The target is a tetratricopeptide repeat protein from Burkholderia, or possibly a single domain of it. Its binding site spans several helices and the loops between them, combining a hydrophobic patch with a number of acidic side chains.

Target sequence: MAELDNELYERIGALSDAGDALMEDGDYEGALEKFRAGFDLLPEPKTNWEAGTWLMAAIGDANFLQEDYAAGCDNLGQAMHFPNAIGNPFLHLRLGQCQFELGNLDRAADELMRAYMAGGPELFEDEDARYLRFLATRAEGIETP

The starting design was a helical minibinder of 63 residues: GLEEILKFIKEAVKELEKVLEEGDREKAREKINELLKEFKEKFDGKGYYVILVLILFMVYLEN

The predicted pose of the binder on its target:
Amino acid sequence: MAELDNELYERIGALSDAGDALMEDGDYEGALEKFRAGFDLLPEPKTNWEAGTWLMAAIGDANFLQEDYAAGCDNLGQAMHFPNAIGNPFLHLRLGQCQFELGNLDRAADELMRAYMAGGPELFEDEDARYLRFLATRAEGIETP
Amino acid sequence: GLEEILKFIKEAVKELEKVLEEGDREKAREKINELLKEFKEKFDGKGYYVILVLILFMVYLEN
Repeated sequence: MAELDNELYERIGALSDAGDALMEDGDYEGALEKFRAGFDLLPEPKTNWEAGTWLMAAIGDANFLQEDYAAGCDNLGQAMHFPNAIGNPFLHLRLGQCQFELGNLDRAADELMRAYMAGGPELFEDEDARYLRFLATRAEGIETP
Repeated sequence: GLEEILKFIKEAVKELEKVLEEGDREKAREKINELLKEFKEKFDGKGYYVILVLILFMVYLEN
């Protein structure tokens, strides 16, 4: 696994922290600017870096919270090419939610099932009930609240 | 605050790495569940909970 230069890693981390603070304030556009700036600092190929995974995850989360589901699908789908992304329940949850909102129900079911298998029903506790209810229509053994 | 949450996440990663170093993946998965439960008890930050899920599973999947 390749490692980032410490100074570069700290610069990217600072941008990510700034983006997180903006997310907390509900300033999703401002957060996206910070996350993208951090992502742009990654050396090519950007898919070498775990920092790329958490930056793409943050971008997709902001896309979802803004209800820009098309952007969310694009960014979270691309995130799957980054280190340790496939199988991560958070990434599959957000991708599945974006697919659901776009009406891509077969893709949504697949991604939400991956999220459920990895993270369990607890992952969905703070999410809109529609997502787990939908998954229950597509698979057996889904615990719903 | 935020500083306390980030400290928790950093220490949680260290604890999980220690369990993974021992090679028992079932214990590592149990540790993740314990850390997530502990986080919810100490903090009520929805956004940071999902970041903790992301990071812990990134560490878990690395192996």

All structures and binding outcomes described here were predicted by computer, and none was measured. Each mutant was built on the best design so far, the incumbent, and ranked against it.

At the start, the binder's third helix supplied most of the interface. Its Leu54 lay against the target's Trp54, Ala57, Phe90 and Leu91, while binder residues Val50, Phe57, Met58 and Leu61 covered the surface nearby. From the second helix, Arg29 reached the backbone of target Ala118, and Lys40 formed a salt bridge with target Glu125.

The first mutant combined Y48I and E62F, and predicted binding was greatly diminished. In the incumbent, the binder's Tyr48 rested on target Glu24. At the other end of the third helix, Glu62 made a backbone hydrogen bond to target Asn84 and sat near the like charge of target Glu50. The mutant could not be placed reliably on the target, so its contacts offered no explanation, and neither change could be blamed alone.

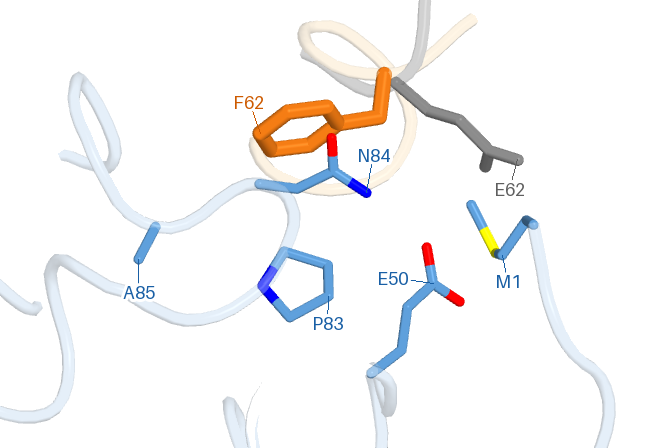
E62F overlaid on the earlier design's pose near target Glu50, Pro83 and Asn84, with the old side chain in gray, the new one in orange and target residues in blue. Only one of the repeated predictions is pictured each time, with dashes for its possible hydrogen bonds; the text follows the consensus of the predictions, so the two can differ.

According to the prediction, M58R made the binder worse at holding the target. Met58, on the third helix, had nestled among the target's Glu50, Thr53, Trp54 and Asn84. With arginine there, no dependable binding pose emerged. A flexible, nonpolar side chain probably suited the surface around the tryptophan better than a charged one, even with a glutamate close by.

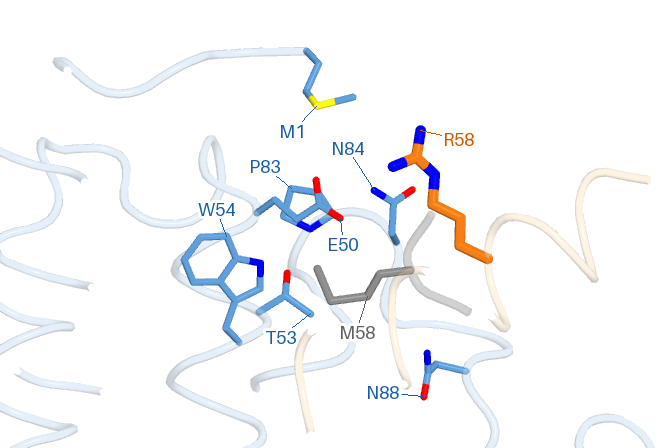
M58R beside the target's Glu50, Thr53, Trp54 and Asn84.

For Y48R together with M58Y, the computed result was a large decrease in binding. The pair replaced both the tyrosine lying on target Glu24 and the methionine lying on target Trp54, and left the binder's position uncertain. A rigid ring may have fitted poorly where methionine could bend, although this mutant did not separate the two changes.

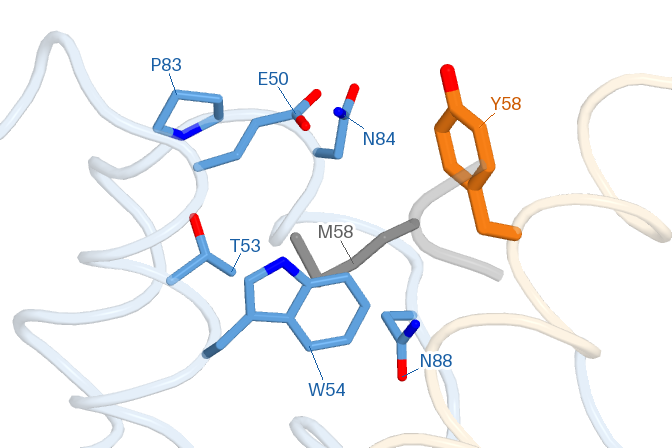
M58Y with target residues Glu50, Thr53, Trp54 and Asn84 around it.

The I51K change increased the binder's predicted affinity for the target. Ile51, on the third helix, had only grazed target Asp20, whereas lysine lay against that aspartate and formed a salt bridge with it. The gain plausibly came from giving an acidic side chain a partner with both the reach and the charge to engage it. This mutant became the incumbent.

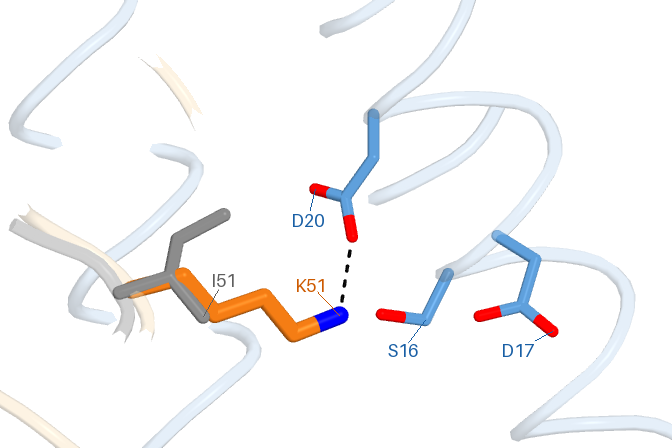
I51K next to the target's Ser16, Asp17 and Asp20.

Next came K46L with Y48R, which left modelled binding essentially unaffected. Near the start of the third helix, Lys46 had touched target Asp126, and leucine found no lasting partner. Meanwhile, arginine at binder position 48 traded the tyrosine's packing on target Glu24 for salt bridges to both Glu24 and Asp20. A loss and a gain may have cancelled, or both may have been small. Neither change was kept.

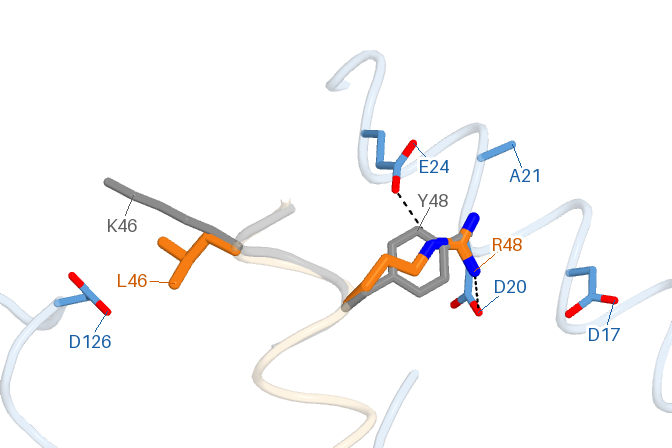
Y48R and K46L, shown with target Asp20, Glu24 and Asp126.

The prediction had R29E making the binder worse at holding the target. Arg29, on the second helix, had donated a hydrogen bond to the backbone of target Ala118, while glutamate made no consistent contact. A carboxylate cannot donate that bond, and its negative charge was probably unwelcome near such an acidic site. The binder retained Arg29.

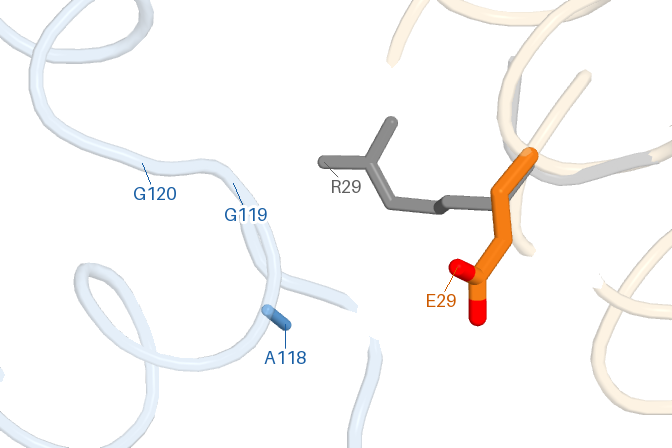
R29E near the target's Ala118, Gly119 and Gly120.

For G47Y, the predicted effect was a large increase in binding. Glycine, early in the third helix, had made no stable contact with the target. Tyrosine hydrogen-bonded to target Asp20 and settled against Asp20, Met23 and Glu24. The backbone at binder positions 46 and 47 also formed hydrogen bonds to target Glu24, although binder Leu54 lost touch with target Phe90.

Tyrosine seems well matched to this mixed surface, with a ring to cover the methionine and a hydroxyl to meet the aspartate. Replacing a flexible glycine may also have steadied the helix. G47Y joined I51K in the incumbent.

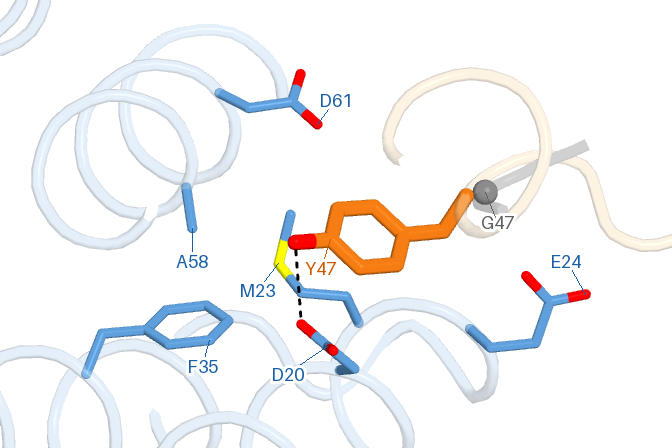
G47Y among target residues Asp20, Met23, Glu24 and Phe35.

On that background, K46V sharply decreased the binder's computed affinity. Lys46 had been hydrogen-bonding through its backbone to target Glu24, and the valine mutant gave no trustworthy pose to compare. Valine can offer the same backbone atoms, so that bond alone did not explain the drop. Its branching close to the main chain may have disturbed the start of the helix, but that remained a guess.

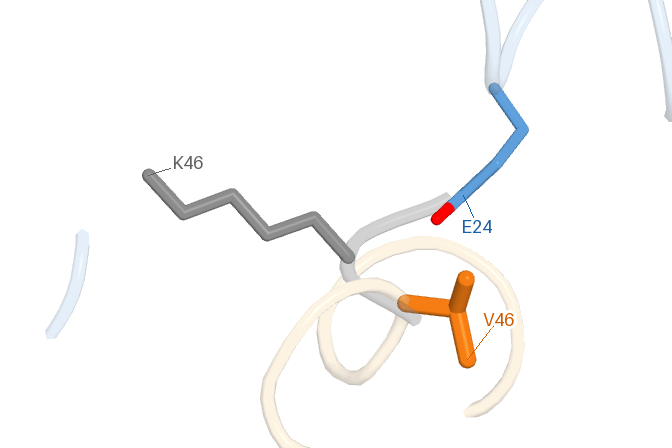
K46V overlaid on the earlier design's pose, beside target Glu24.

When V50K and E62K were examined together, predicted binding was enhanced. At binder position 50, lysine preserved the valine's contact with target Phe90 and added a salt bridge to target Glu127. At position 62, a glutamate that had faced the like charge of target Glu50 became a lysine that paired with it, while also lying against target Asn84.

Elsewhere, binder Leu54 regained target Phe90, and binder Lys46 and Tyr47 let go of target Glu24. Both new lysines made electrostatic sense, but their shares of the improvement could not be separated. Both were carried into the new incumbent.

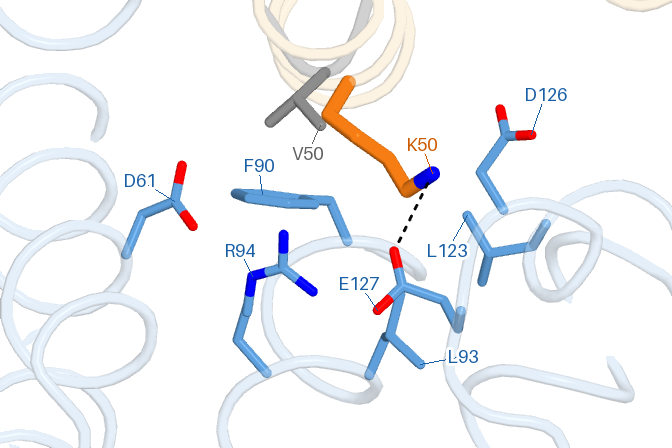
V50K with the target's Phe90, Leu123, Asp126 and Glu127.

According to the prediction, F57L made the binder far worse at holding the target. Phe57, in the middle of the third helix, had rested on target Pro89, and leucine did so too. The only contact lost was between binder Met58 and target Asn84. Aromatic rings often sit well against proline, but these modest differences did not account for so large a fall.

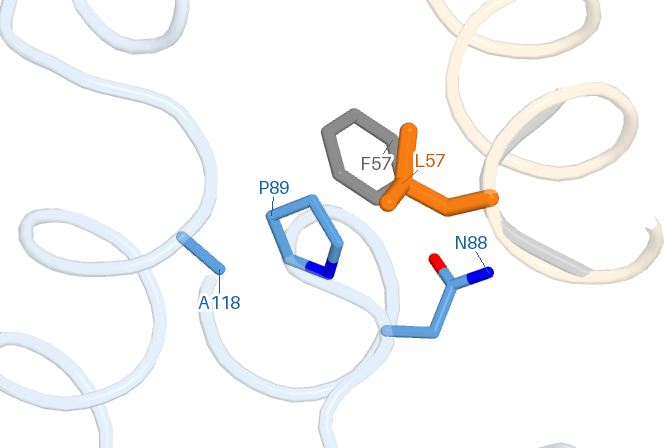
F57L beside target Asn88, Pro89 and Ala118.

For L54F, the computed change in binding was negligible. Phenylalanine kept the leucine's contacts with target Trp54, Ala57, Phe90 and Leu91, along with its backbone hydrogen bond to Asn88, and also pressed against Thr53 and Asn88. Binder Lys50 picked up packing with target Leu123 and Glu127 as well. Leucine apparently filled this hydrophobic patch well enough that a larger side chain added little, and it stayed.

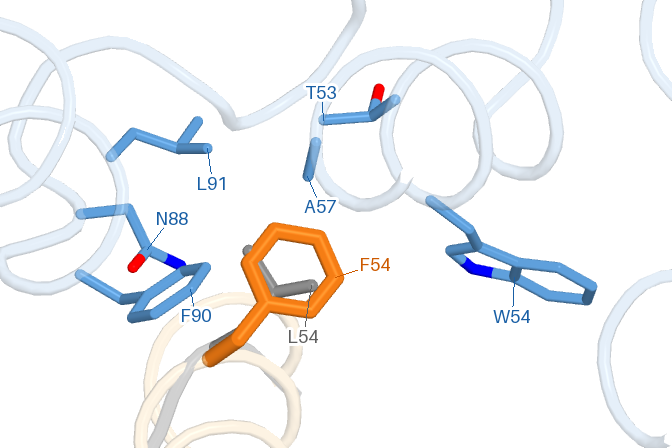
L54F among the target's Trp54, Ala57, Phe90 and Leu91.

On its own, Y48R did not appreciably alter the binder's predicted affinity. In this incumbent, Tyr48 lay across target Asp20 and Glu24. Arginine formed salt bridges to both, and binder Tyr47 recovered its contact with Glu24. Charged groups give up favorable interactions with water when they pair, which may be why the new bridges were worth no more than the tyrosine's packing. The change was not adopted.

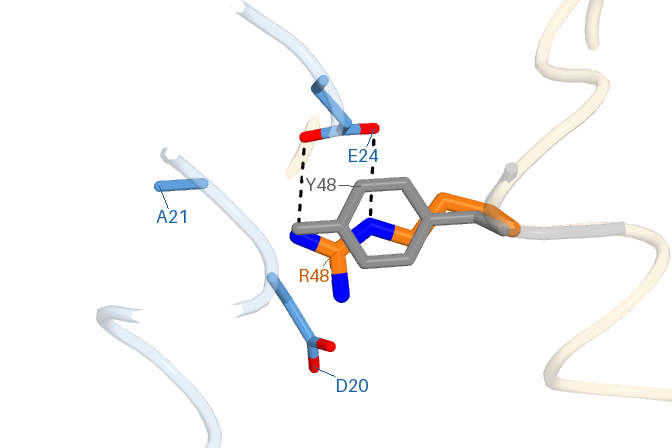
Y48R facing target Asp20, Ala21 and Glu24.

M58R was then tested on the current incumbent, and modelled binding was severely diminished. This time the contacts could be compared. Methionine had touched the target's Glu50, Thr53, Trp54 and Asn84, but arginine held on to Trp54 alone and formed no salt bridge with Glu50. That supported the idea that this position depended on a close fit, for which a positive charge was no substitute.

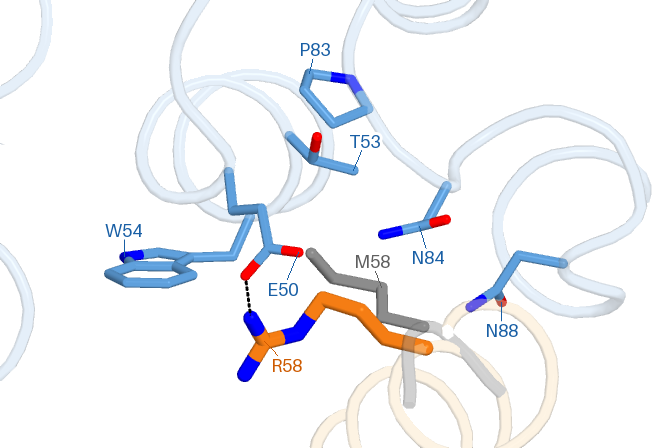
M58R shown against the target's Glu50, Thr53, Trp54 and Asn84.

As predicted, the F57G mutant was about as good as the incumbent at holding the target. With the ring gone from target Pro89, glycine only brushed that residue and Asn88. Binder Val53 now met Pro89 and binder Lys50 lay against target Glu127, while binder Arg29 lost its hydrogen bond to target Ala118. The neighbors may have compensated for the missing ring, though it remained unclear why glycine was tolerated when leucine was not. Phe57 stayed in the binder.

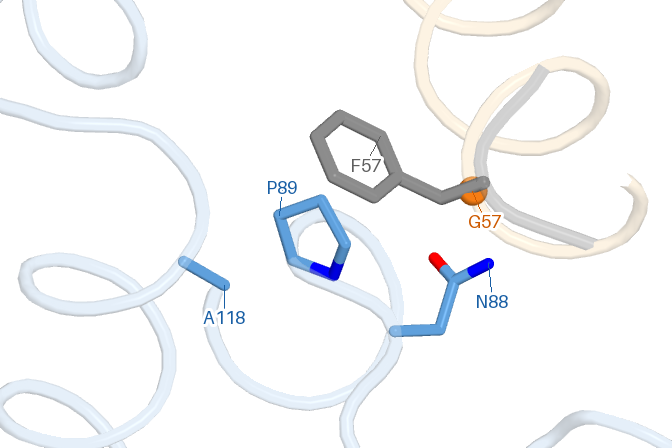
F57G near target Asn88, Pro89 and Ala118.

For F57Y, the predicted difference in binding was close to none. Tyrosine sat on target Pro89 as phenylalanine had, and added a hydrogen bond to the backbone of target Ala118. That bond may simply have replaced one the hydroxyl would otherwise make with water. The incumbent was unchanged.

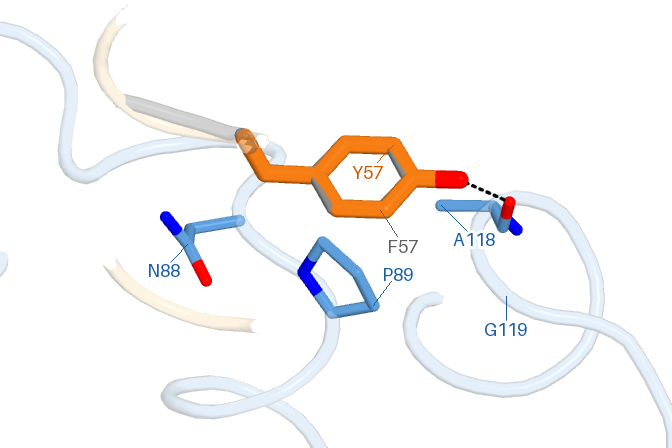
F57Y with the target's Asn88, Pro89, Ala118 and Gly119.

The Y47K change decreased the binder's expected affinity. Lysine hydrogen-bonded to the backbone of target Met23 and Glu24 and leaned on Glu24, but gave up the tyrosine's bond to Asp20 and its packing on Asp20 and Met23. Binder Tyr48 and Lys51 also stopped packing against that aspartate. New contacts from binder Lys50 to target Glu127 and from binder Val53 to target Leu123 did not make up the difference. The tyrosine had probably helped hold its neighbors in place around the aspartate.

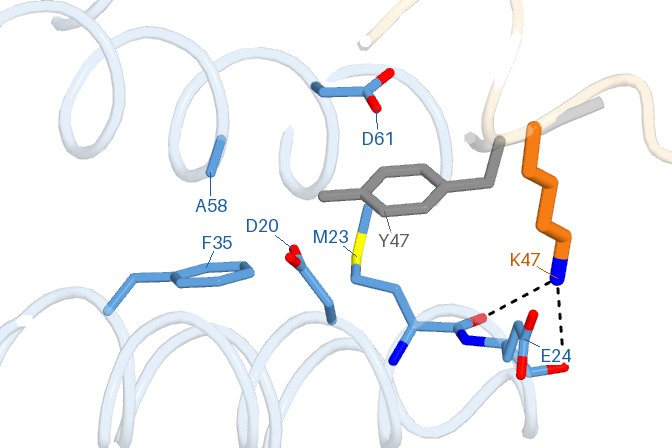
Y47K beside target Asp20, Met23 and Glu24.

Another mutant paired Y47F with V53H, and computed binding was reduced. Phenylalanine at binder position 47 still covered target Asp20 and Met23, but had no hydroxyl to bond with the aspartate. Further along the helix, Val53 had only skimmed the target, whereas histidine pressed against its Pro89 and Leu123. The missing hydrogen bond was a plausible cause, but so was placing a polar ring against nonpolar residues, and the pair could not distinguish the two.

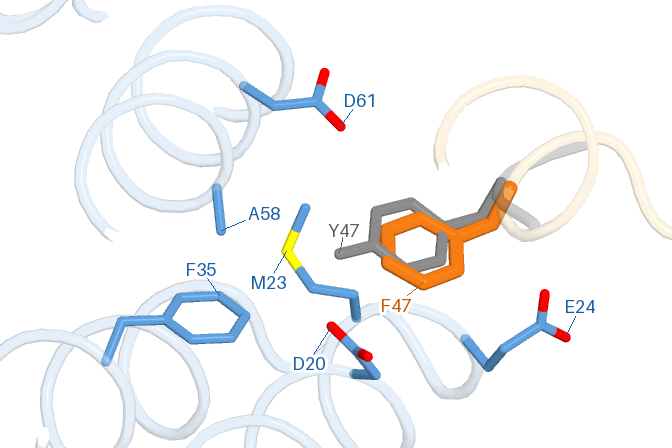
Y47F near the target's Asp20, Met23, Glu24 and Phe35.

According to the prediction, R25M left the binder about equally able to hold the target. Neither arginine nor methionine at this second-helix position made any sustained contact with the target, which probably explained the indifference. The change was not carried forward.

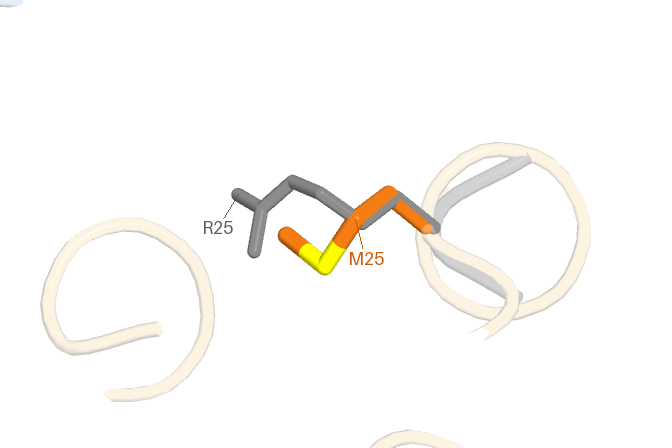
R25M on the binder, with no target residue near enough to be drawn.

For K50M, the modelled effect on binding was minimal. Methionine stayed on target Phe90 and exchanged the salt bridge to target Glu127 for packing against Glu127 and Leu123. Binder Lys46 took over the salt bridge and also hydrogen-bonded to the backbone of target Asp126. With another lysine available to meet the charge, an uncharged side chain seemed sufficient here. The incumbent kept Lys50.

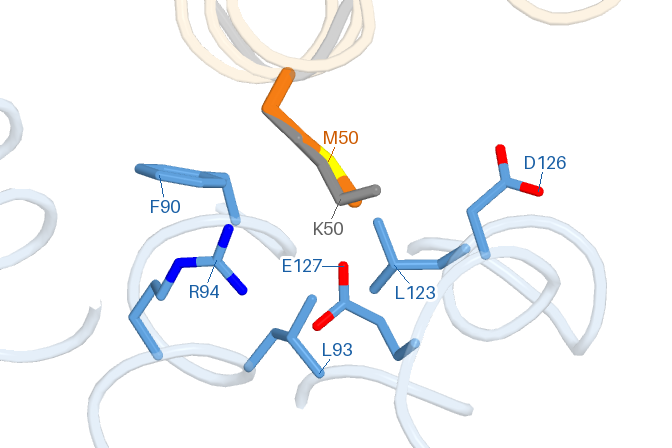
K50M among target residues Phe90, Leu123, Asp126 and Glu127.

The best design overall carried G47Y, V50K, I51K and E62K, and its predicted binding ranked far above that of the start.

Its sequence: GLEEILKFIKEAVKELEKVLEEGDREKAREKINELLKEFKEKFDGKYYYKKLVLILFMVYLKN

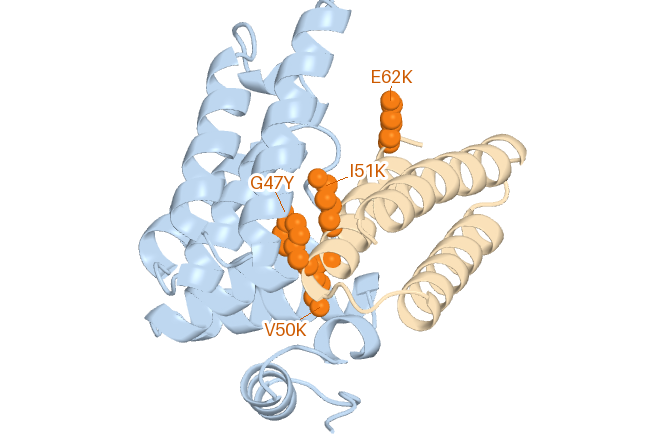
The whole final complex, with the target in pale blue, the binder in pale orange and the side chains changed by G47Y, V50K, I51K and E62K as orange spheres.

Taken together, the predictions favor a helix with a hydrophobic center and well-placed partners for the target's acids around it. At the center, binder position 54 needs to cover the patch formed by target Trp54, Ala57, Phe90 and Leu91, which leucine and phenylalanine did about equally well. Methionine is preferred at binder position 58, and Leu61, which was never varied, lay along the target loop from Asn84 to Asn88. Tyrosine at binder position 47 gave the largest predicted gain, covering target Met23 while hydrogen-bonding to Asp20.

Around that center, the predictions favor lysine at binder position 51 for target Asp20, and the pair of lysines at 50 and 62 for target Glu127 and Glu50, although methionine also served at 50. On the second helix, they favor keeping Arg29 by the backbone of target Ala118, while the untested Lys40 supplied a salt bridge to target Glu125. Binder position 48 accepted tyrosine or arginine, and position 57 accepted phenylalanine, tyrosine or even glycine.

The binder changes to avoid, by these predictions, are arginine at 58, glutamate at 29, valine at 46, lysine at 47 and leucine at 57. Even on this acidic target, positive charge was not favored everywhere: it appeared to help where it reached a carboxylate without displacing a side chain that already fitted well.